# A nanobody against the MmcB-related DNA repair protein

The target is a DNA repair protein MmcB-related protein from Alphaproteobacteria.

Target sequence: MTRGAARLFEDLGCAVVTEFTLANGRRADVAALAADGGISLVEVKSGVPDFRADAKWSEYLDFCDSLYFAVAPTFPLDLLPGAAICGVILADAWEATILRPAPVQRLAAARRRAMTIRIARVAASRLRAFTDPRL

Starting nanobody, numbered sequentially along the chain: QVQLVESGGGLVQAGGSLRLSCAASGFTFSNAIMHWYRQAPGKEREWVAAINWKGGYKHYADSVKGRFTISRDNAKNTVYLQMNSLKPEDTAVYYCNVLALGSFPRLVEYWGQGTQVTVSS

Backbone model:
């Protein structure tokens, strides 16, 4: 599901990093940076137990303009937060689509700057590690 | 200004087929995600199928997999739902839904008026 969600946001023109650690120590499955500086976070939920075990998903809202849950088509959608809080993505291993749009709630300027810098630094570090791996 | 007009509904016997159409106008059709939803009497609206703006990603609810096919014709600004092997439980009003991507990351959602499908026996 993570690869499908990442590909979706890339096809929408975003730069994407996966397994992105926020300043509060939580890890988003996908962080997507749009051309206009918009920041989306995606949380992949493999099933109902996975969703119910995450009591702190609302903490992601402080770090994005839009939050999405990515789920399989069989997931009971009424368990997810309502349309005023998050969007819904249907995903498989390779592809995804947006079922329900997320609202846009603009980040404060300081938080947006910090997130943009953190995304850039993670992406640059991973690119260097990929192209010049150290033993 | 955005218009979505569904057609092709009607009465059909179980095991039969129907093809629904949704004619779209007032937005950039080639830059939109299209869905079909349905609502049976006394039930909540449920998602049926999705197709992305290039037609390369198609996805279906489990209840219709293998029986329904979504497609799009960008030259005609139309999305289709081919419904085969229809069952009485497919009886519902079918709605076309559009997520317009032109204002990404803000997505704008539009709904059609619906077309009735009734599967007898």
């Amino acid at each position: 599901m993570t690869r499908g969600a990442a590909r979706l946001f890339e096809d929408l023109g975003c730069a994407v990093v996966t397994e992105f650690t926020l300043a509060n120590g939580r890890r988003a499955d996908v962080a997507a940076l749009a051309a206009d500086g918009g920041i989306s976070l995606v949380e992949v939920k493999s099933g109902v137990p996975d969703f119910r075990a995450d009591a702190k998903w609302s903490e992601y809202l402080d770090f994005c303009d839009s939050l999405y849950f990515a789920v399989a088509p069989t997931f009971p959608l009424d368990l997810l937060p309502g349309a005023a809080i998050c969007g819904v993505i249907l995903a498989d291993a390779w592809e995804a689509t947006i079922l329900r749009p997320a609202p846009v709630q603009r980040l404060a300027a300081a938080r947006r700057r910090a997130m943009t810098i953190r995304i850039a630094r993670v992406a640059a570090s991973r690119l260097r590690a990929f192209t010049d791996p150290r033993l | 200004q955005v218009q979505l007009v569904e057609s092709g509904g009607g009465l059909v016997q179980a095991g039969g087929s129907l093809r629904l159409s949704c004619a779209a106008s007032g937005f950039t059709f080639s830059n939109a995600i299209m869905h079909w939803y349905r609502q049976a009497p006394g039930k909540e609206r449920e998602w049926v199928a999705a197709i992305n703006w290039k037609g390369g990603y198609k996805h279906y609810a489990d209840s219709v997999k293998g029986r329904f096919t979504i497609s799009r014709d960008n030259a005609k600004n139309t999305v289709y739902l081919q419904m085969n092997s229809l069952k009485p439980e497919d009886t519902a009003v079918y709605y076309c839904n559009v997520l317009a991507l032109g204002s990404f990351p803000r997505l704008v959602e539009y709904w059609g008026q619906g077309t009735q499908v009734t599967v007898s026996s």

All structures here are predictions, and every outcome is computed from the modelled interface rather than measured.

## The target's L12 helix and the I98–P101 stretch

The first trial, W53->K/L101->Y, ranks far worse than its parent, the starting nanobody. In the parent, W53 of CDR2 lies against L8, D11 and L12 on a target helix, and L101 of CDR3 also meets L12. The variant cannot be placed with confidence. More polar side chains may suit these leucines poorly, but the two changes cannot be judged separately.

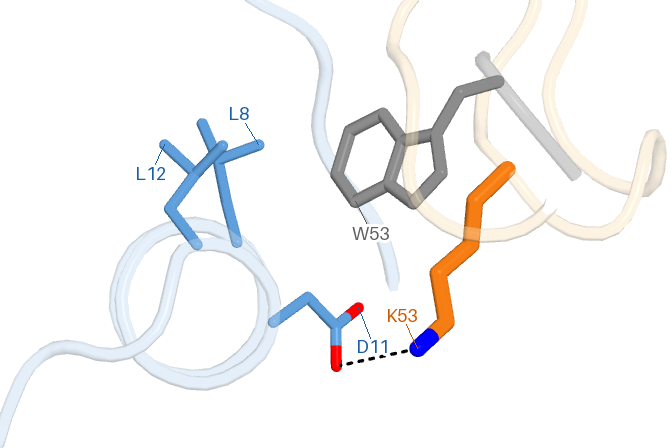
W53->K beside target L8, D11 and L12, with the old side chain gray, the new one orange and target residues blue. Dashes in these pictures mark polar contacts in a single prediction; the text follows the consensus of the predictions, so the two can differ.

With H59->R/L99->F/F104->Y, predicted affinity is much lower. The parent's H59 only grazes target L90, its L99 rests on target I98 and P101, and its F104 covers target L12 and C14. No reliable pose emerges, so there are no new contacts to explain the loss.

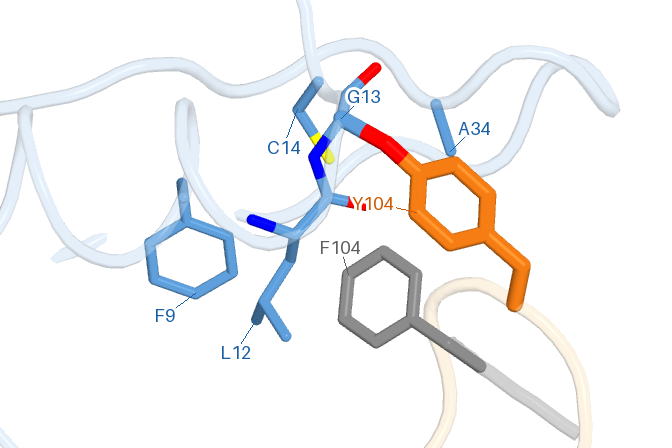
F104->Y near target F9, L12, C14 and A34.

L99->R alone makes the nanobody far less likely to bind, by the model. Its placement is again uncertain. The original leucine meets two nonpolar side chains, target I98 and P101, which probably offer a long, charged arginine little in return for shedding water.

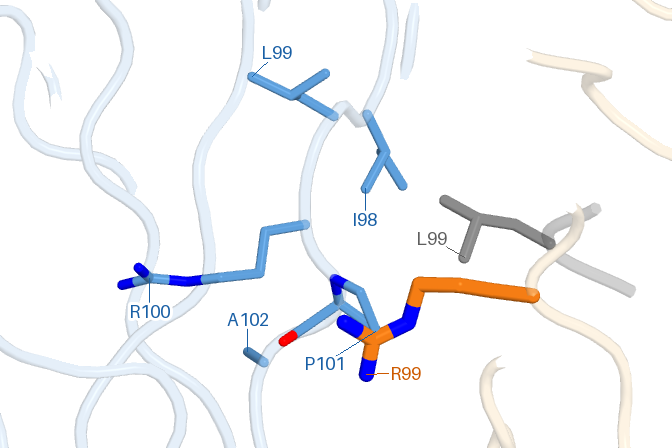
L99->R laid onto the parent's pose, beside target I98 through A102.

Y57->D/L99->D/L107->Y is expected to reduce affinity sharply. In the parent, Y57 touches target E95, while L99 and L107 share target I98 and P101. One aspartate would therefore face another acid and the other a nonpolar patch. Both look unfavorable, although the model offers no trustworthy pose to check.

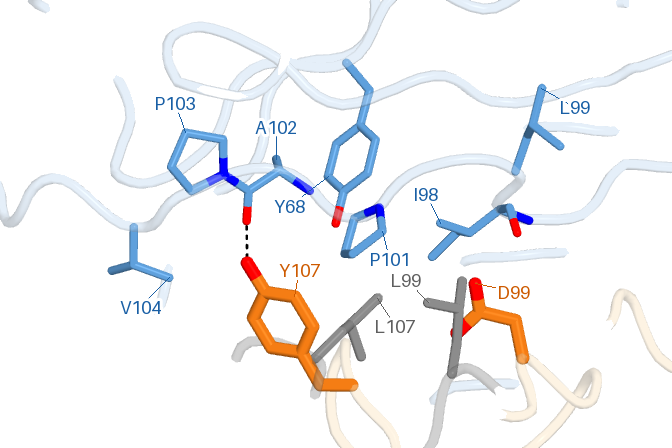
L107->Y and L99->D near target Y68, I98 and P101.

The single change L99->Y also ranks far worse. Tyrosine keeps target P101 but loses I98, and the nanobody shifts. Its W47 leaves target L90, and its F104 leaves target L12 and C14. New contacts, including hydrogen bonds to target E95 and D36, do not compensate. Since an uncharged ring also fares badly, size or shape probably matters here. The starting design remains the parent.

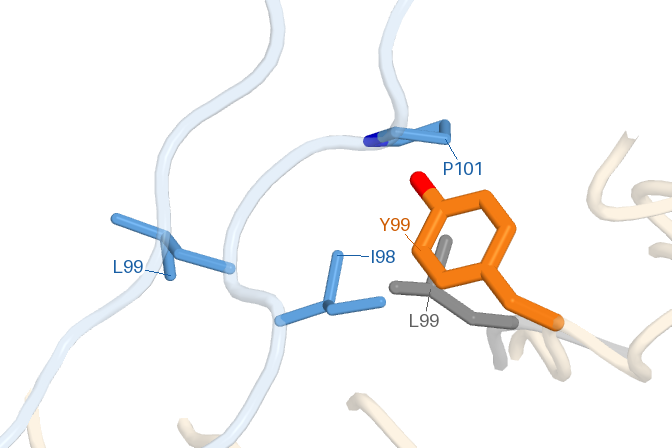
Binder L99->Y with target I98, L99 and P101.

## CDR2 and the target's L90–T97 segment

Y57->K is predicted to bind more tightly and becomes the parent. Lysine lies against target E95, as tyrosine did, while binder N52 gains hydrogen bonds to target T97 and the backbone of A96. A positive charge may suit this acidic neighborhood, but no salt bridge appears, so the benefit could be indirect.

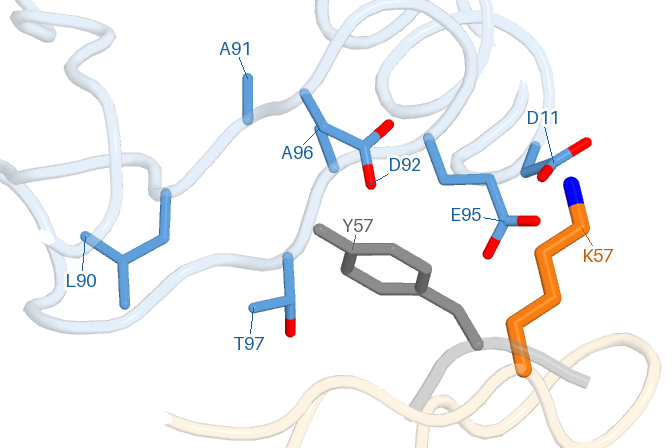
Y57->K among target D92, E95, A96 and T97.

Predicted affinity is higher again with W53->L/K57->Y/P105->L, and all three changes carry forward. The pose shifts, and the restored tyrosine now spreads across target L90, A91, D92, E95, A96 and T97. Binder L53 retains target D11 and L12. In CDR3, where proline merely brushed target D36 and V104, L105 settles against C14, A34 and S40.

The backbone of binder I51 also gains a hydrogen bond to target T97, and binder N52 trades its earlier bonds for one to target E95. No single change can take the credit, but the broader reach of Y57 suggests that a side chain's value depends on the pose around it.

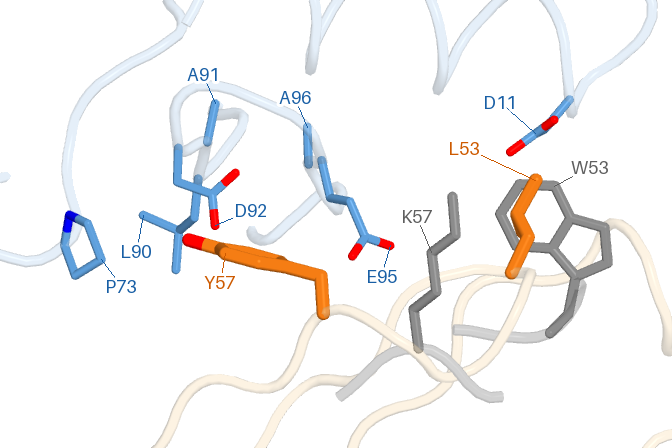
K57->Y and W53->L with target D11, L90, D92 and E95.

N52->G/L53->A ranks worse than this new parent. Glycine gives up the hydrogen bond to target E95 and scarcely reaches T97, while alanine loses target D11 and L12. Binder I51 also loses its backbone bond, though L101 picks up target L12. Trimming both neighbors probably leaves CDR2 with too little support.

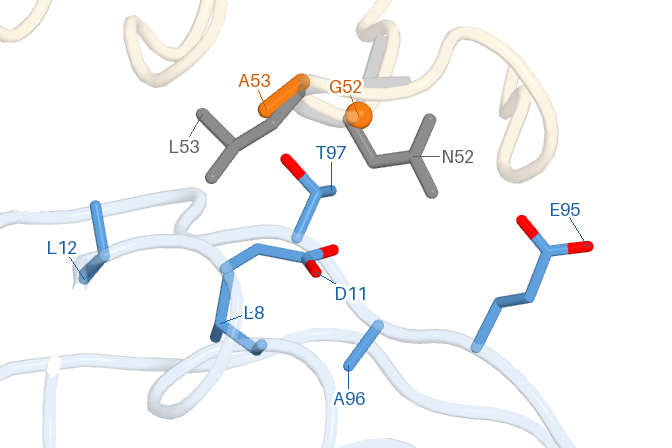
N52->G and L53->A near target D11, L12, E95 and T97.

## CDR2 and CDR3 around target T97, I98 and P101

L99->E/L101->F is predicted to bind much more weakly. Phenylalanine engages target L12 and I98, where leucine only skimmed L12, and glutamate preserves the contact with target P101. However, the bond from binder I51 to target T97 disappears. The cost of a carboxylate beside a nonpolar surface plausibly outweighs the added packing, though neither change is isolated.

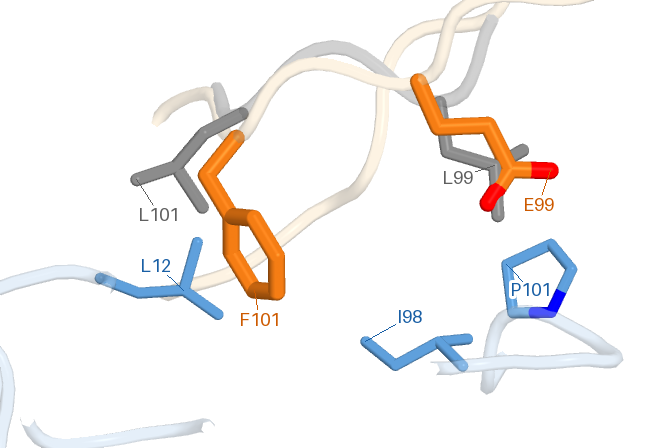
L99->E and L101->F beside target L12, I98 and P101.

N52->G/L107->F is expected to enhance affinity, and this design becomes the parent. F107 keeps the leucine's contacts with target I98 and P101 and extends to L12, spanning strand and helix. G52 forfeits the hydrogen bond to target E95 and only lightly meets A96 and T97. The larger nonpolar ring is a plausible source of the gain. Glycine has now appeared in both a worse and a better design, so the earlier loss may owe more to L53->A.

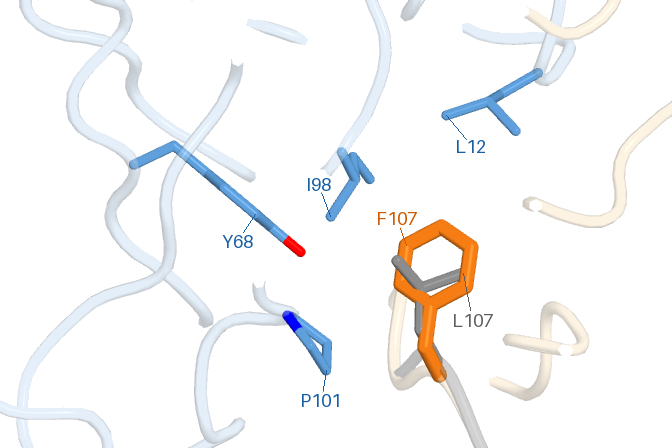
L107->F with target L12, Y68, I98 and P101.

By the model, I51->V/G52->P/L99->P is far less likely to bind. Position 51 loses its backbone bond to target T97, P52 hardly reaches target E95, and P99 lets go of target P101. Binder L53 and K54 also lose target L8 and D11, respectively. Proline restricts the backbone and lacks an amide hydrogen, so either new proline could distort its loop.

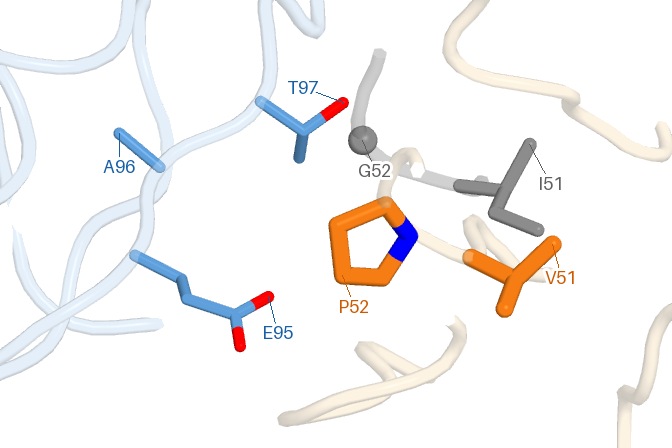
G52->P and I51->V beside target E95, A96 and T97.

## The flanks: target C14 and D36 at CDR3, D92 at CDR2

Predicted affinity is lower for F104->W/L105->H. Tryptophan reproduces the phenylalanine's contacts in this parent: a backbone hydrogen bond to target D36 and packing against target D36, G37, G38, R106 and R112. Histidine keeps target C14 and A34 and bonds to the backbone of L12, but loses I39 and S40. That site may value the leucine's fit above a new hydrogen bond, although the bulkier tryptophan could contribute.

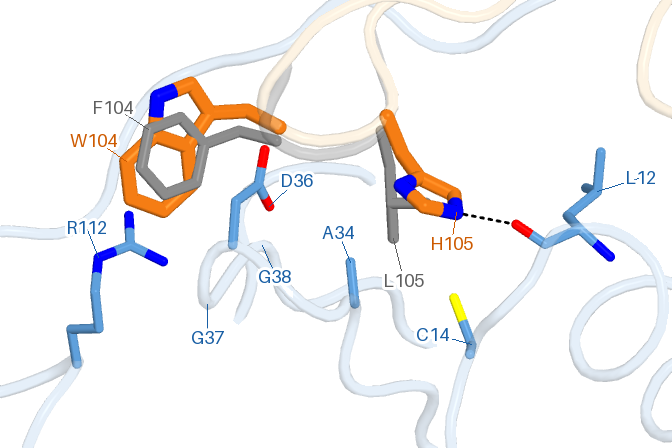
F104->W and L105->H among target L12, C14, A34, D36 and R112.

H35->I/Y57->K/H59->T ranks worse. Isoleucine still touches target L99 but cannot make the histidine's hydrogen bond to the backbone of target I98. K57 forms a salt bridge with target D92 while surrendering L90, A91 and T97, and T59 keeps target P73 and L90. The binder's I51 bond goes too. Lysine helped when tyrosine reached only target E95; here it replaces a broadly packed ring, which may explain part of the difference.

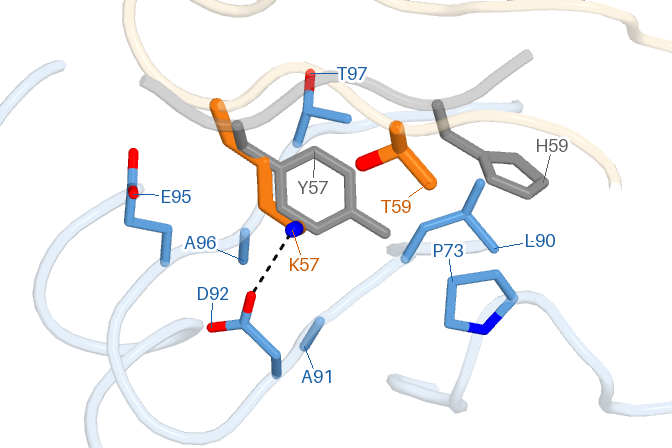
Y57->K and H59->T with target P73, L90, D92 and E95.

G52->M/L105->M is expected to reduce affinity greatly. M52 reaches target L8 and L12, while binder L53 loses target L8 and D11, and I51 loses its bond to target T97. M105 keeps target C14 and A34 but exchanges I39 and S40 for F9 and L12. Both methionines find nonpolar partners, yet they appear to do so at the expense of the parent's arrangement.

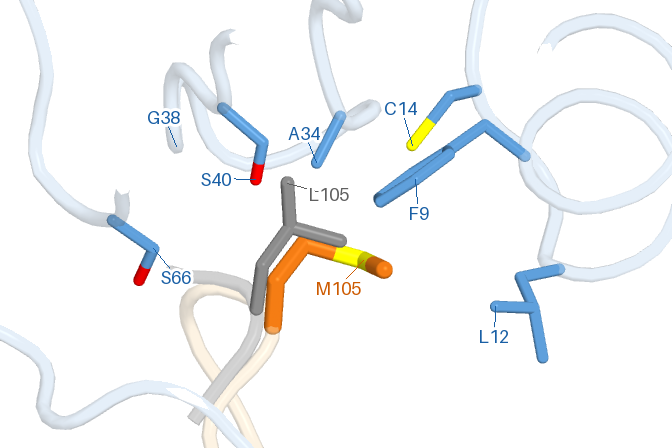
L105->M near target F9, L12, C14, A34 and S40.

N31->I/S103->P/F104->K leaves predicted affinity about the same, and the parent is kept. I31 firms up a glancing contact with target L12, and P103, like serine, only skims target D36. K104 retains the backbone bond and most of the packing, and adds a bond to the backbone of target D36, but brings its charge close to target R106. Gains and costs may cancel, or these positions may simply be tolerant.

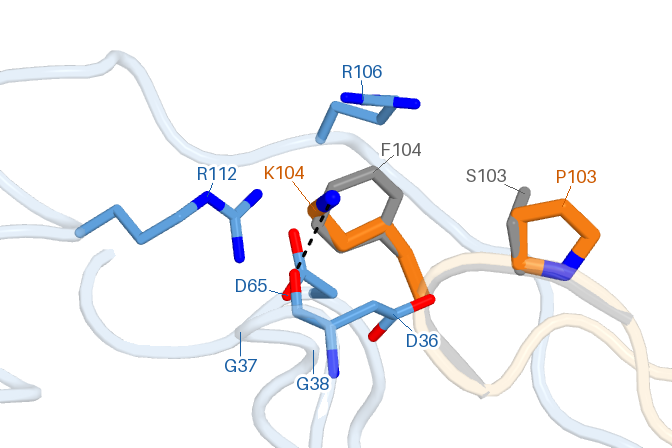
F104->K and S103->P beside target D36, G37, G38, R106 and R112.

## The whole interface

The best design comes from the N52->G/L107->F trial. It differs from the start by N52->G/W53->L/P105->L/L107->F, ranks far better, and has a confidently predicted interface.

Final sequence: QVQLVESGGGLVQAGGSLRLSCAASGFTFSNAIMHWYRQAPGKEREWVAAIGLKGGYKHYADSVKGRFTISRDNAKNTVYLQMNSLKPEDTAVYYCNVLALGSFLRFVEYWGQGTQVTVSS

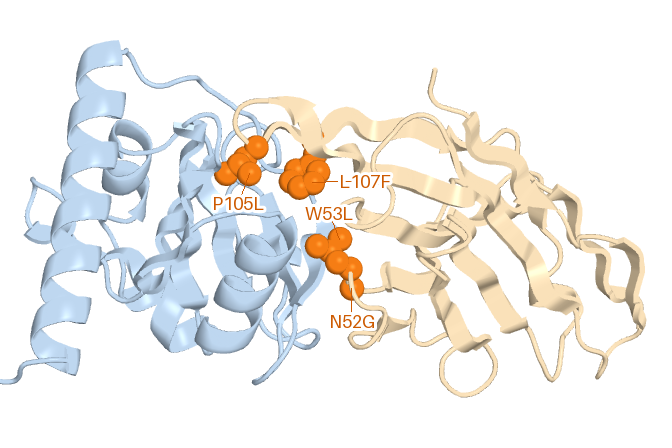
The final complex, with the target pale blue, the binder pale orange and side chains that differ from the start as orange spheres.

The predictions favor nonpolar side chains of suitable size over the target's hydrophobic surface. That means binder L53 on target L8, D11 and L12, binder F107 across target L12, I98 and P101, and binder L105 against target C14, A34, I39 and S40. Binder position 99 is best left as leucine: every design replacing it ranks far worse, although only arginine and tyrosine are tested alone.

They also favor keeping the hydrogen bonds from binder H35 to the target I98 backbone and from the binder I51 backbone to target T97; many poorer designs lose the latter. In the final pose, tyrosine at binder 57 covers target L90 to D92 and E95 to T97. Binder F104 lies on the target's D36–G38 turn, where lysine also seems tolerated.

The changes to avoid, by the model, are charge or a large ring at binder 99 and, less certainly because they come with other changes, proline or methionine at 52, alanine or lysine at 53, and histidine or methionine at 105. In these predictions, a new hydrogen bond or salt bridge often fails to repay the packing lost to make it.